The binder covered a patch of the target made up of two helical stretches, part of one strand and the loops between them. Acidic side chains lay toward one side of this patch and lysines toward the other, with a few nonpolar and aromatic residues among them. The target was the Crinkler effector protein N-terminal domain-containing protein from Rhizophagus irregularis, a fungus that lives in symbiosis with plant roots; the sequence may be one domain of it. The binder was an antibody Fv. All structures and outcomes were computed from modelled interfaces, and none was measured.

Target sequence: MLGCFVVGKDKVFIIETDRIKTISQLRNSIKVYKKNVFKTFDANQITLWKVDIPVMKKLKINTDTNIAQNFGAVKLKEDFDTIEEYFGTNPTAKHIHVIVYLLLPDTTVSKSK
Starting design: VH: EVQLVESGGGLIQPGGSLRLSCVVSGFSNFLSAFSWIRQAPGKGLEWVSVIKGSDYTKYADSVKGRFTISRDSSQNTLYLQMNSLRAEDTAVYYCARLSKIRPAWGQGTLVTVSS VL: DIQMTQSPSPLSASVGDRVTITCQASQDIEYEFNWYQQKPGKAPKLLIHDAFHLQAGVPSRFSGSGSGTDFTFTISSLQPEDIATYYCQQSYSSSSTFGGGTKVEIK

Residues were numbered sequentially along each chain, not by an antibody scheme. In the starting model, VH covered the target's acidic side: Arg97 formed salt bridges with Asp81 and Glu85, Lys52 paired with Glu78, and Leu31 lay against Phe80. VL covered the lysines: Glu30 and Glu32 formed salt bridges with Lys75 and with Lys75 and Lys77 respectively, while Tyr31, Phe52 and His53 lined Ala68, Gln69, Gly72 and Val74. Each trial started from the best design so far, and its replacements were kept, as a set, only if the whole set was predicted to improve on that design.

Trial 1 was VL Ser94 to Asp, in CDR-L3. Ser94 had no lasting contact with the target. Scored against the target, the variant showed a predicted gain in affinity, and Asp94 was carried forward. The new side chain sat near the target's Glu78, which has the same charge, so the modelled contacts did not explain the gain.

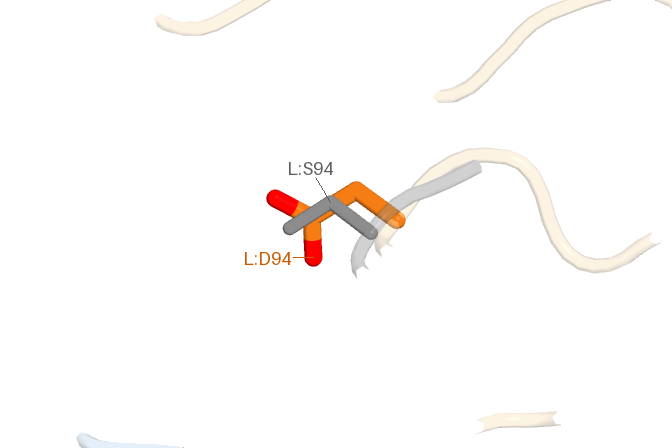
A close-up of VL Ser94 to Asp, with the old side chain in gray and the new one in orange; no target residue lay close enough to be drawn in blue. Throughout, dashed lines are the polar contacts of just the one model drawn; the text follows the consensus of the predictions, so the two can differ.

Trial 2 combined two CDR-H3 replacements, VH Ile101 to Phe and VH Arg102 to Lys. Ile101 rested on Glu85 and Tyr86; Arg102 had paired with Glu85 in the starting model but had no steady contact in the best design so far. With that design as the point of comparison, the predicted binding outcome was a gain, and both replacements were kept. Phe101 reached Lys50 as well as Glu85 and Tyr86, and Lys102 lay against Glu85. VH Ser99 gained a hydrogen bond to Glu85 and VL Asp50 a contact with Val74, while VH Phe27 lost its contact with Glu85. The larger, aromatic Phe101 may have helped, but the two changes were not separated.

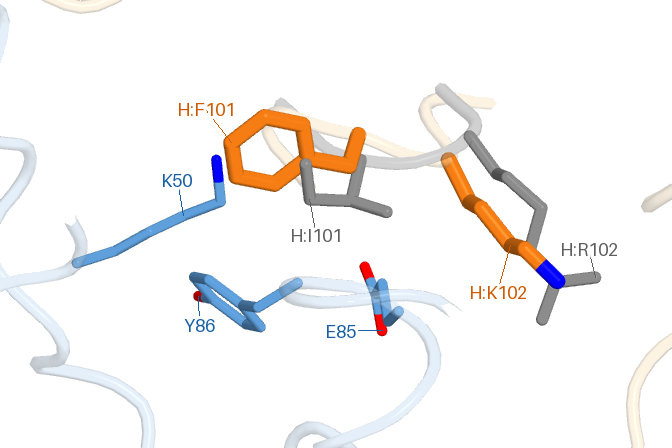
A close-up of VH Ile101 to Phe and VH Arg102 to Lys beside the target's Lys50, Glu85 and Tyr86.

Trial 3 paired two CDR-L2 replacements, VL Phe52 to Tyr and VL His53 to Arg. Phe52 lightly touched Ala68, Gln69 and Gly72, and His53 lay against Gly72 and Val74. The binder carrying both was predicted to attach far less firmly, and neither was kept. The model gave no reliable placement, so there were no new contacts to interpret. Arginine's added positive charge, close to a lysine-bearing stretch of the target, is one possible cause.

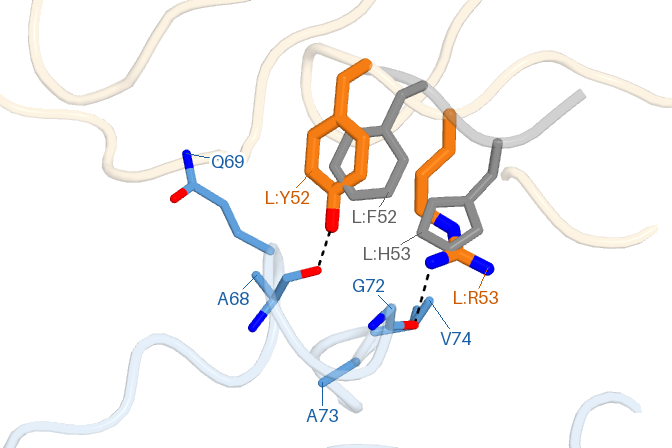
A close-up of VL Phe52 to Tyr and VL His53 to Arg near the target's Ala68, Gln69, Gly72, Ala73 and Val74.

Trial 4 was VH Tyr56 to Phe, in CDR-H2. Tyr56 had no steady contact with the target. The variant's engagement was predicted to remain about steady, and the replacement was not adopted. Phe56 made no steady contact either, so removing the hydroxyl group probably cost nothing at the interface.

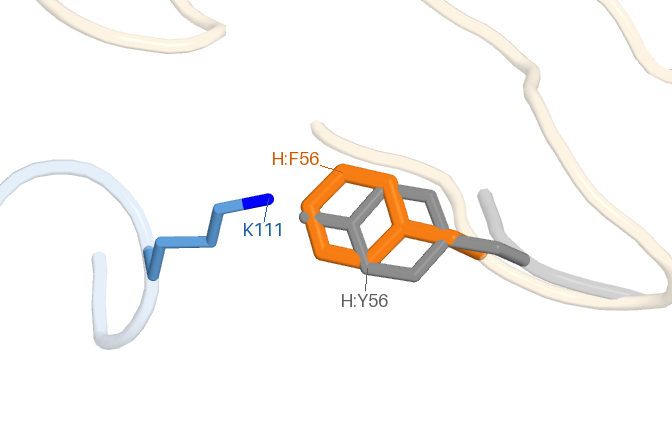
A close-up of VH Tyr56 to Phe, with the target's Lys111 drawn.

Trial 5 made four replacements: VH Ser32 to Lys, VH Gly53 to Leu, VH Phe101 to Leu and VL Glu30 to Asp. Ser32 grazed Phe80 and Asp81, Gly53 grazed Phe80, Phe101 lay on Lys50, Glu85 and Tyr86, and Glu30 formed a salt bridge with Lys75. Next to the best design so far, this variant was predicted to bind much worse, and it was set aside. No trustworthy pose emerged. Leucine lacks the ring of Phe101 and aspartate is shorter than Glu30, so either change could have contributed, but the set does not show which did.

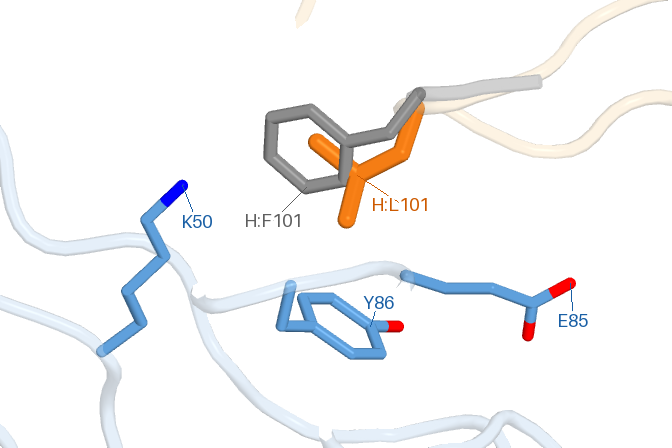
A close-up of VH Phe101 to Leu near the target's Lys50, Glu85 and Tyr86.

Trial 6 brought together VH Phe30 to Met, VH Tyr56 to Phe, VL Gln55 to Lys and VL Ser93 to Thr. None of the four original residues held a steady contact with the target. With these replacements the association was predicted to improve, and all four were carried forward. The new side chains made no steady contact either. Elsewhere, the backbone of VH Lys102 gained a hydrogen bond to Glu85, and VH Asn29 lost its contact with Thr82. These shifts do not clearly account for the gain.

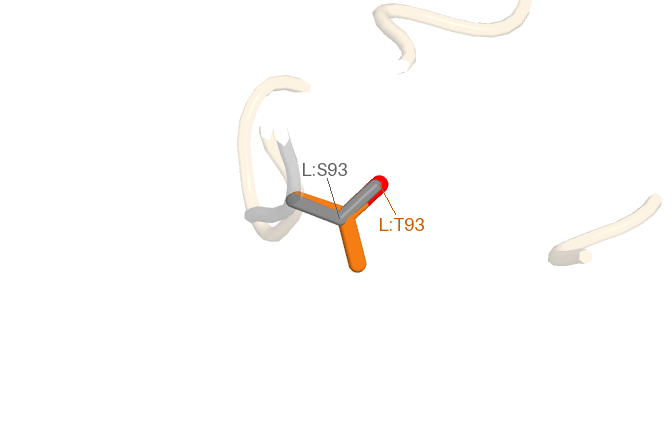
A close-up of VL Ser93 to Thr, with no target residue close enough to be drawn.

Trial 7 combined VH Ser32 to Ile with VL Phe52 to Tyr. Ser32 touched Phe80 and Asp81 only lightly, as Phe52 did Ala68, Gln69 and Gly72. Scored against the target, the variant showed a predicted loss in affinity, and neither change was kept. Tyr52 formed a side-chain hydrogen bond to the backbone of Ala68, and Ile32 kept its predecessor's light contacts. The hydrogen bonds from the Lys102 backbone to Glu85 and from VL Tyr31 to Asn66 disappeared, which may have outweighed the new one.

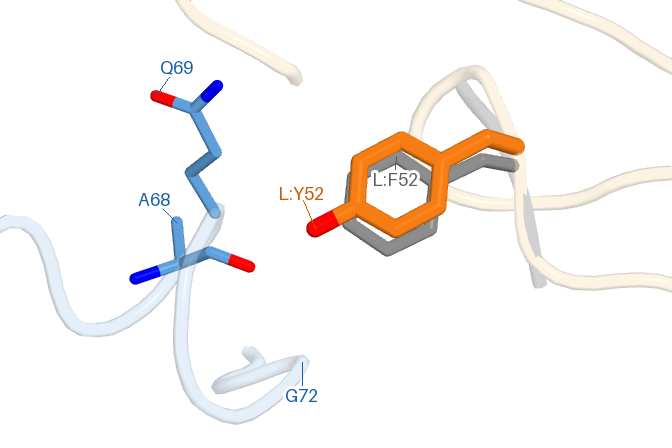
A close-up of VL Phe52 to Tyr beside the target's Ala68, Gln69 and Gly72.

Trial 8 joined VH Lys58 to Asn and VL Ala51 to Thr. Neither original residue had a steady contact with the target. Against the best design so far, the predicted outcome was roughly a wash, and the pair was not adopted. Asn58 and Thr51 also stayed clear of the target, which fits the small effect, although VL Glu32 settled more closely against Lys77.

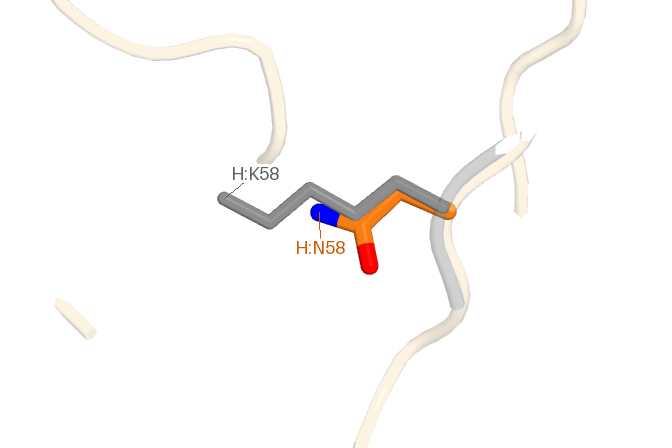
A close-up of VH Lys58 to Asn, with no target residue close enough to be drawn.

Trial 9 was VL Ser91 to Ile. The backbone of Ser91 formed a hydrogen bond to Lys77. Carrying isoleucine, the binder was predicted to attach less firmly, and Ser91 was retained. The backbone bond to Lys77 survived and VH Lys100 gained a contact with Val74, but the Lys102 backbone lost its bond to Glu85. The bulkier side chain may have fitted poorly here.

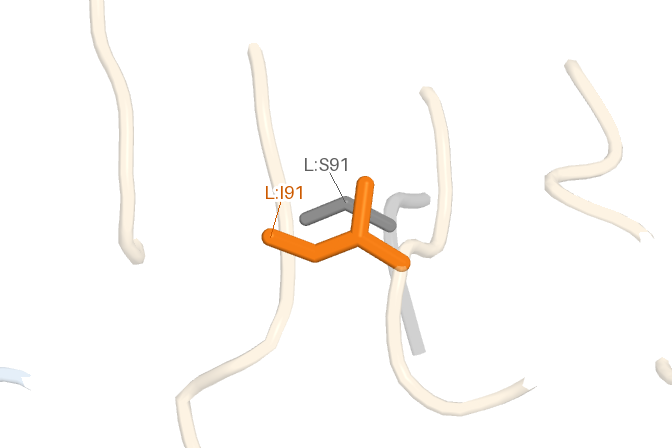
A close-up of VL Ser91 to Ile, with no target residue close enough to be drawn.

Trial 10 was VH Arg97 to His. Arg97 formed salt bridges with both Asp81 and Glu85. The variant's engagement with the target was predicted to fade, and Arg97 was retained. His97 only brushed Glu85, and the Lys102 backbone bond to Glu85 was also lost. Histidine is shorter than arginine and often uncharged, so it was probably a weaker partner for two acids.

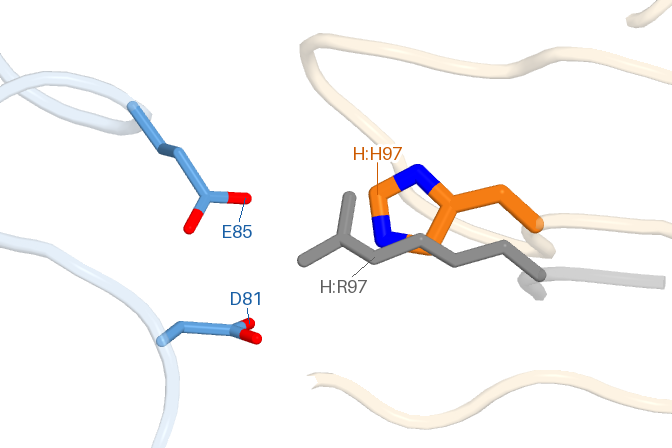
A close-up of VH Arg97 to His beside the target's Asp81 and Glu85.

Trial 11 paired VH Phe101 to Tyr with VL Phe52 to Asn. Phe101 lay on Lys50 and Tyr86, while Phe52 lightly touched Ala68, Gln69 and Gly72. Next to the best design so far, the variant was predicted to bind far worse, and both changes were dropped. Tyr101 still covered Lys50, Glu85 and Tyr86, and VH Ser32 gained a hydrogen bond to Asp81. Asn52 had no steady contact, and the Lys102 backbone bond to Glu85 was lost. The small, polar asparagine may have given up useful nonpolar contact, but its share of the loss was not isolated.

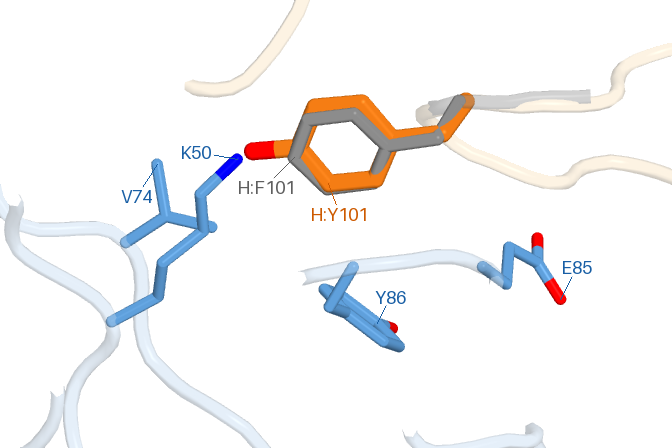
A close-up of VH Phe101 to Tyr near the target's Lys50, Val74, Glu85 and Tyr86.

Trial 12 made three replacements: VH Ser54 to Tyr, VL Ala51 to Thr and VL Ser96 to Lys. None of the original residues had a steady contact with the target. With all three, the association was predicted to improve, and they were carried forward together. Tyr54 lay against Phe80, Lys96 formed a salt bridge with Glu78, and Thr51 made no contact. Glu32 moved closer to Lys77, while the backbone bonds from Lys102 to Glu85 and from Ser91 to Lys77 were lost. The new contacts at Phe80 and Glu78 probably outweighed those losses.

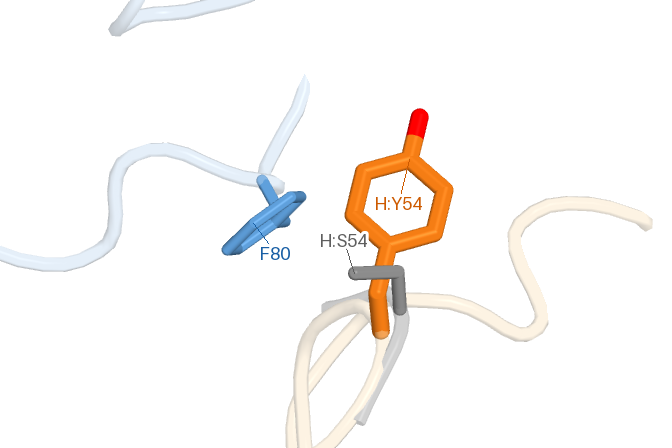
A close-up of VH Ser54 to Tyr beside the target's Phe80.

Trial 13 combined VL Glu32 to Tyr, VL His49 to Phe and VL Asp94 to Gln. Glu32 formed a salt bridge with Lys77, the framework residue His49 lightly touched Val74, and Asp94 sat near the like-charged Glu78. Scored against the target, the variant showed a large predicted loss in affinity, and none of the changes was kept. Tyr32 still lay against Lys77 but without a charge to pair with it, Phe49 touched Val74 no more than lightly, and Gln94 grazed Glu78. The salt bridge from Glu30 to Lys75 and the hydrogen bonds from Tyr31 to Asn66 and Gln69 also vanished. Removing negative charge near the lysines probably contributed.

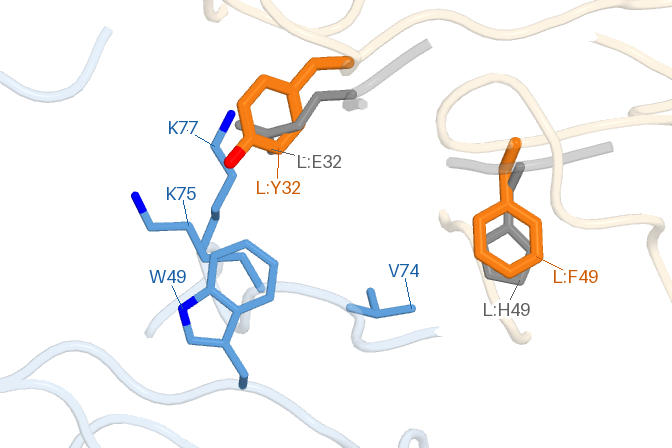
A close-up of VL Glu32 to Tyr and VL His49 to Phe near the target's Trp49, Val74, Lys75 and Lys77.

Trial 14 made four replacements: VH Asn29 to Asp, VL Asp50 to Glu, VL Phe52 to Tyr and VL Lys96 to Asp. The Asn29 side chain formed a hydrogen bond to the backbone of Phe80, Asp50 touched Val74, Phe52 touched Gln69, and Lys96 paired with Glu78. With the best design so far as the comparison, the predicted outcome was a heavy loss, and the set was rejected. Asp29 came close to the like-charged Asp81, and Asp96 made no steady contact. Glu50 still met Val74, and Tyr52 met Ala68 and Gln69. The altered charges at 29 and 96 are the likeliest causes, though neither was tested alone.

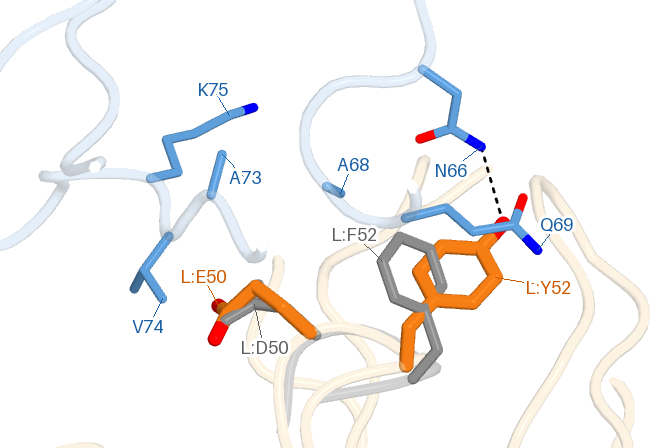
A close-up of VL Asp50 to Glu and VL Phe52 to Tyr, the old binder laid onto the new pose, near the target's Asn66, Ala68, Gln69, Ala73, Val74 and Lys75.

Trial 15 was VH Tyr54 to Leu. Tyr54 lay against Phe80. Carrying leucine, the binder was predicted to attach with about equal firmness, and Tyr54 stayed in place. Leu54 touched Phe80 only lightly, which suggests that an aromatic ring is not essential here.

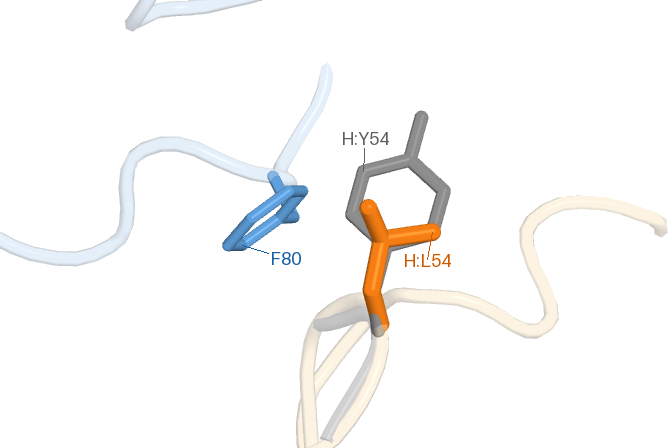
A close-up of VH Tyr54 to Leu beside the target's Phe80.

Trial 16 made four replacements: VH Phe101 to Ile, VH Lys102 to Arg, VL Phe33 to Leu and VL Thr93 to Ser. Phe101 lay on Lys50 and Tyr86, and Lys102 on Glu85; Phe33 and Thr93 had no steady contact. The variant's engagement was predicted to fade, and the set was discarded. Ile101 kept Tyr86 but lost Lys50, while Arg102 remained against Glu85. Hydrogen bonds from Ser99 to Glu85 and from Tyr31 to Gln69 were lost, as was Asp50's contact with Val74. The smaller, nonaromatic Ile101 may have contributed.

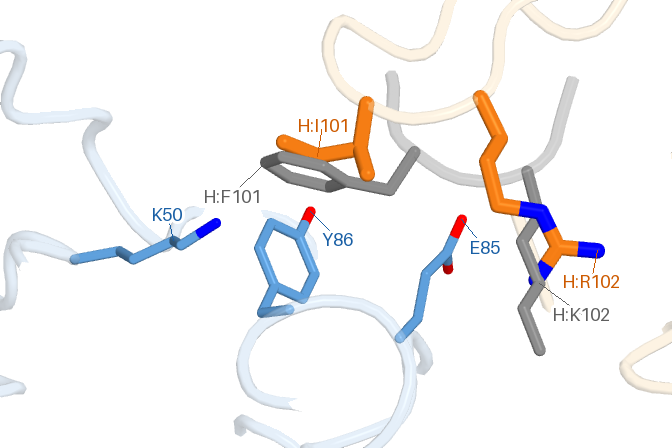
A close-up of VH Phe101 to Ile and VH Lys102 to Arg near the target's Lys50, Glu85 and Tyr86.

The best design overall was the one reached in trial 12, predicted to bind far better than the starting design.

Final design: VH: EVQLVESGGGLIQPGGSLRLSCVVSGFSNMLSAFSWIRQAPGKGLEWVSVIKGYDFTKYADSVKGRFTISRDSSQNTLYLQMNSLRAEDTAVYYCARLSKFKPAWGQGTLVTVSS VL: DIQMTQSPSPLSASVGDRVTITCQASQDIEYEFNWYQQKPGKAPKLLIHDTFHLKAGVPSRFSGSGSGTDFTFTISSLQPEDIATYYCQQSYTDSKTFGGGTKVEIK

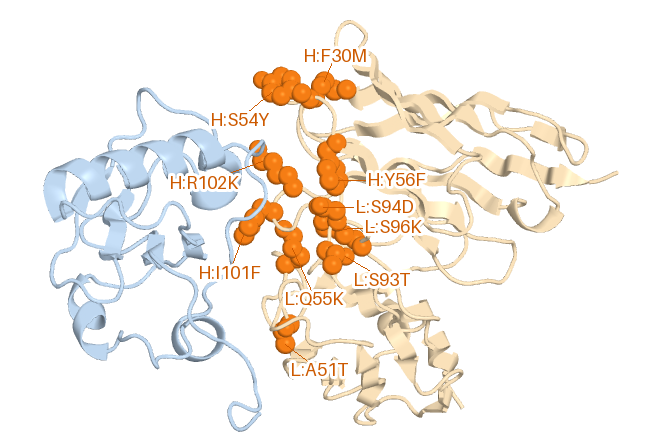
The whole final complex, with the target in pale blue, the binder in pale orange and the side chains that differ from the start as orange spheres.

The predictions favored a binder whose charges mirror those of the target. On VH, position 97 called for a long, positive side chain facing Asp81 and Glu85; histidine, tested alone, was worse. On VL, glutamates at 30 and 32 suited Lys75 and Lys77, and lysine at 96 suited Glu78, although the evidence at these three positions came from combined changes. Aspartate at VL 94 helped on its own, for reasons the contacts left open.

Phenylalanine was favored at VH 101, over Lys50 and Tyr86: leucine, tyrosine and isoleucine there all appeared in losing sets. Phenylalanine also looked the safest choice at VL 52, where tyrosine and asparagine appeared only in losing sets. VH 54 favored a sizeable side chain against Phe80, with tyrosine and leucine about equal. VL 91 favored a small residue, since isoleucine alone was worse. Positions away from the target, such as VH 56, VH 58 and VL 51, appeared tolerant. The predictions advised most clearly against weakening the charge at VH 97 and adding bulk at VL 91, and more tentatively against an acid at VH 29 near Asp81 or the loss of VL's acids beside the lysines.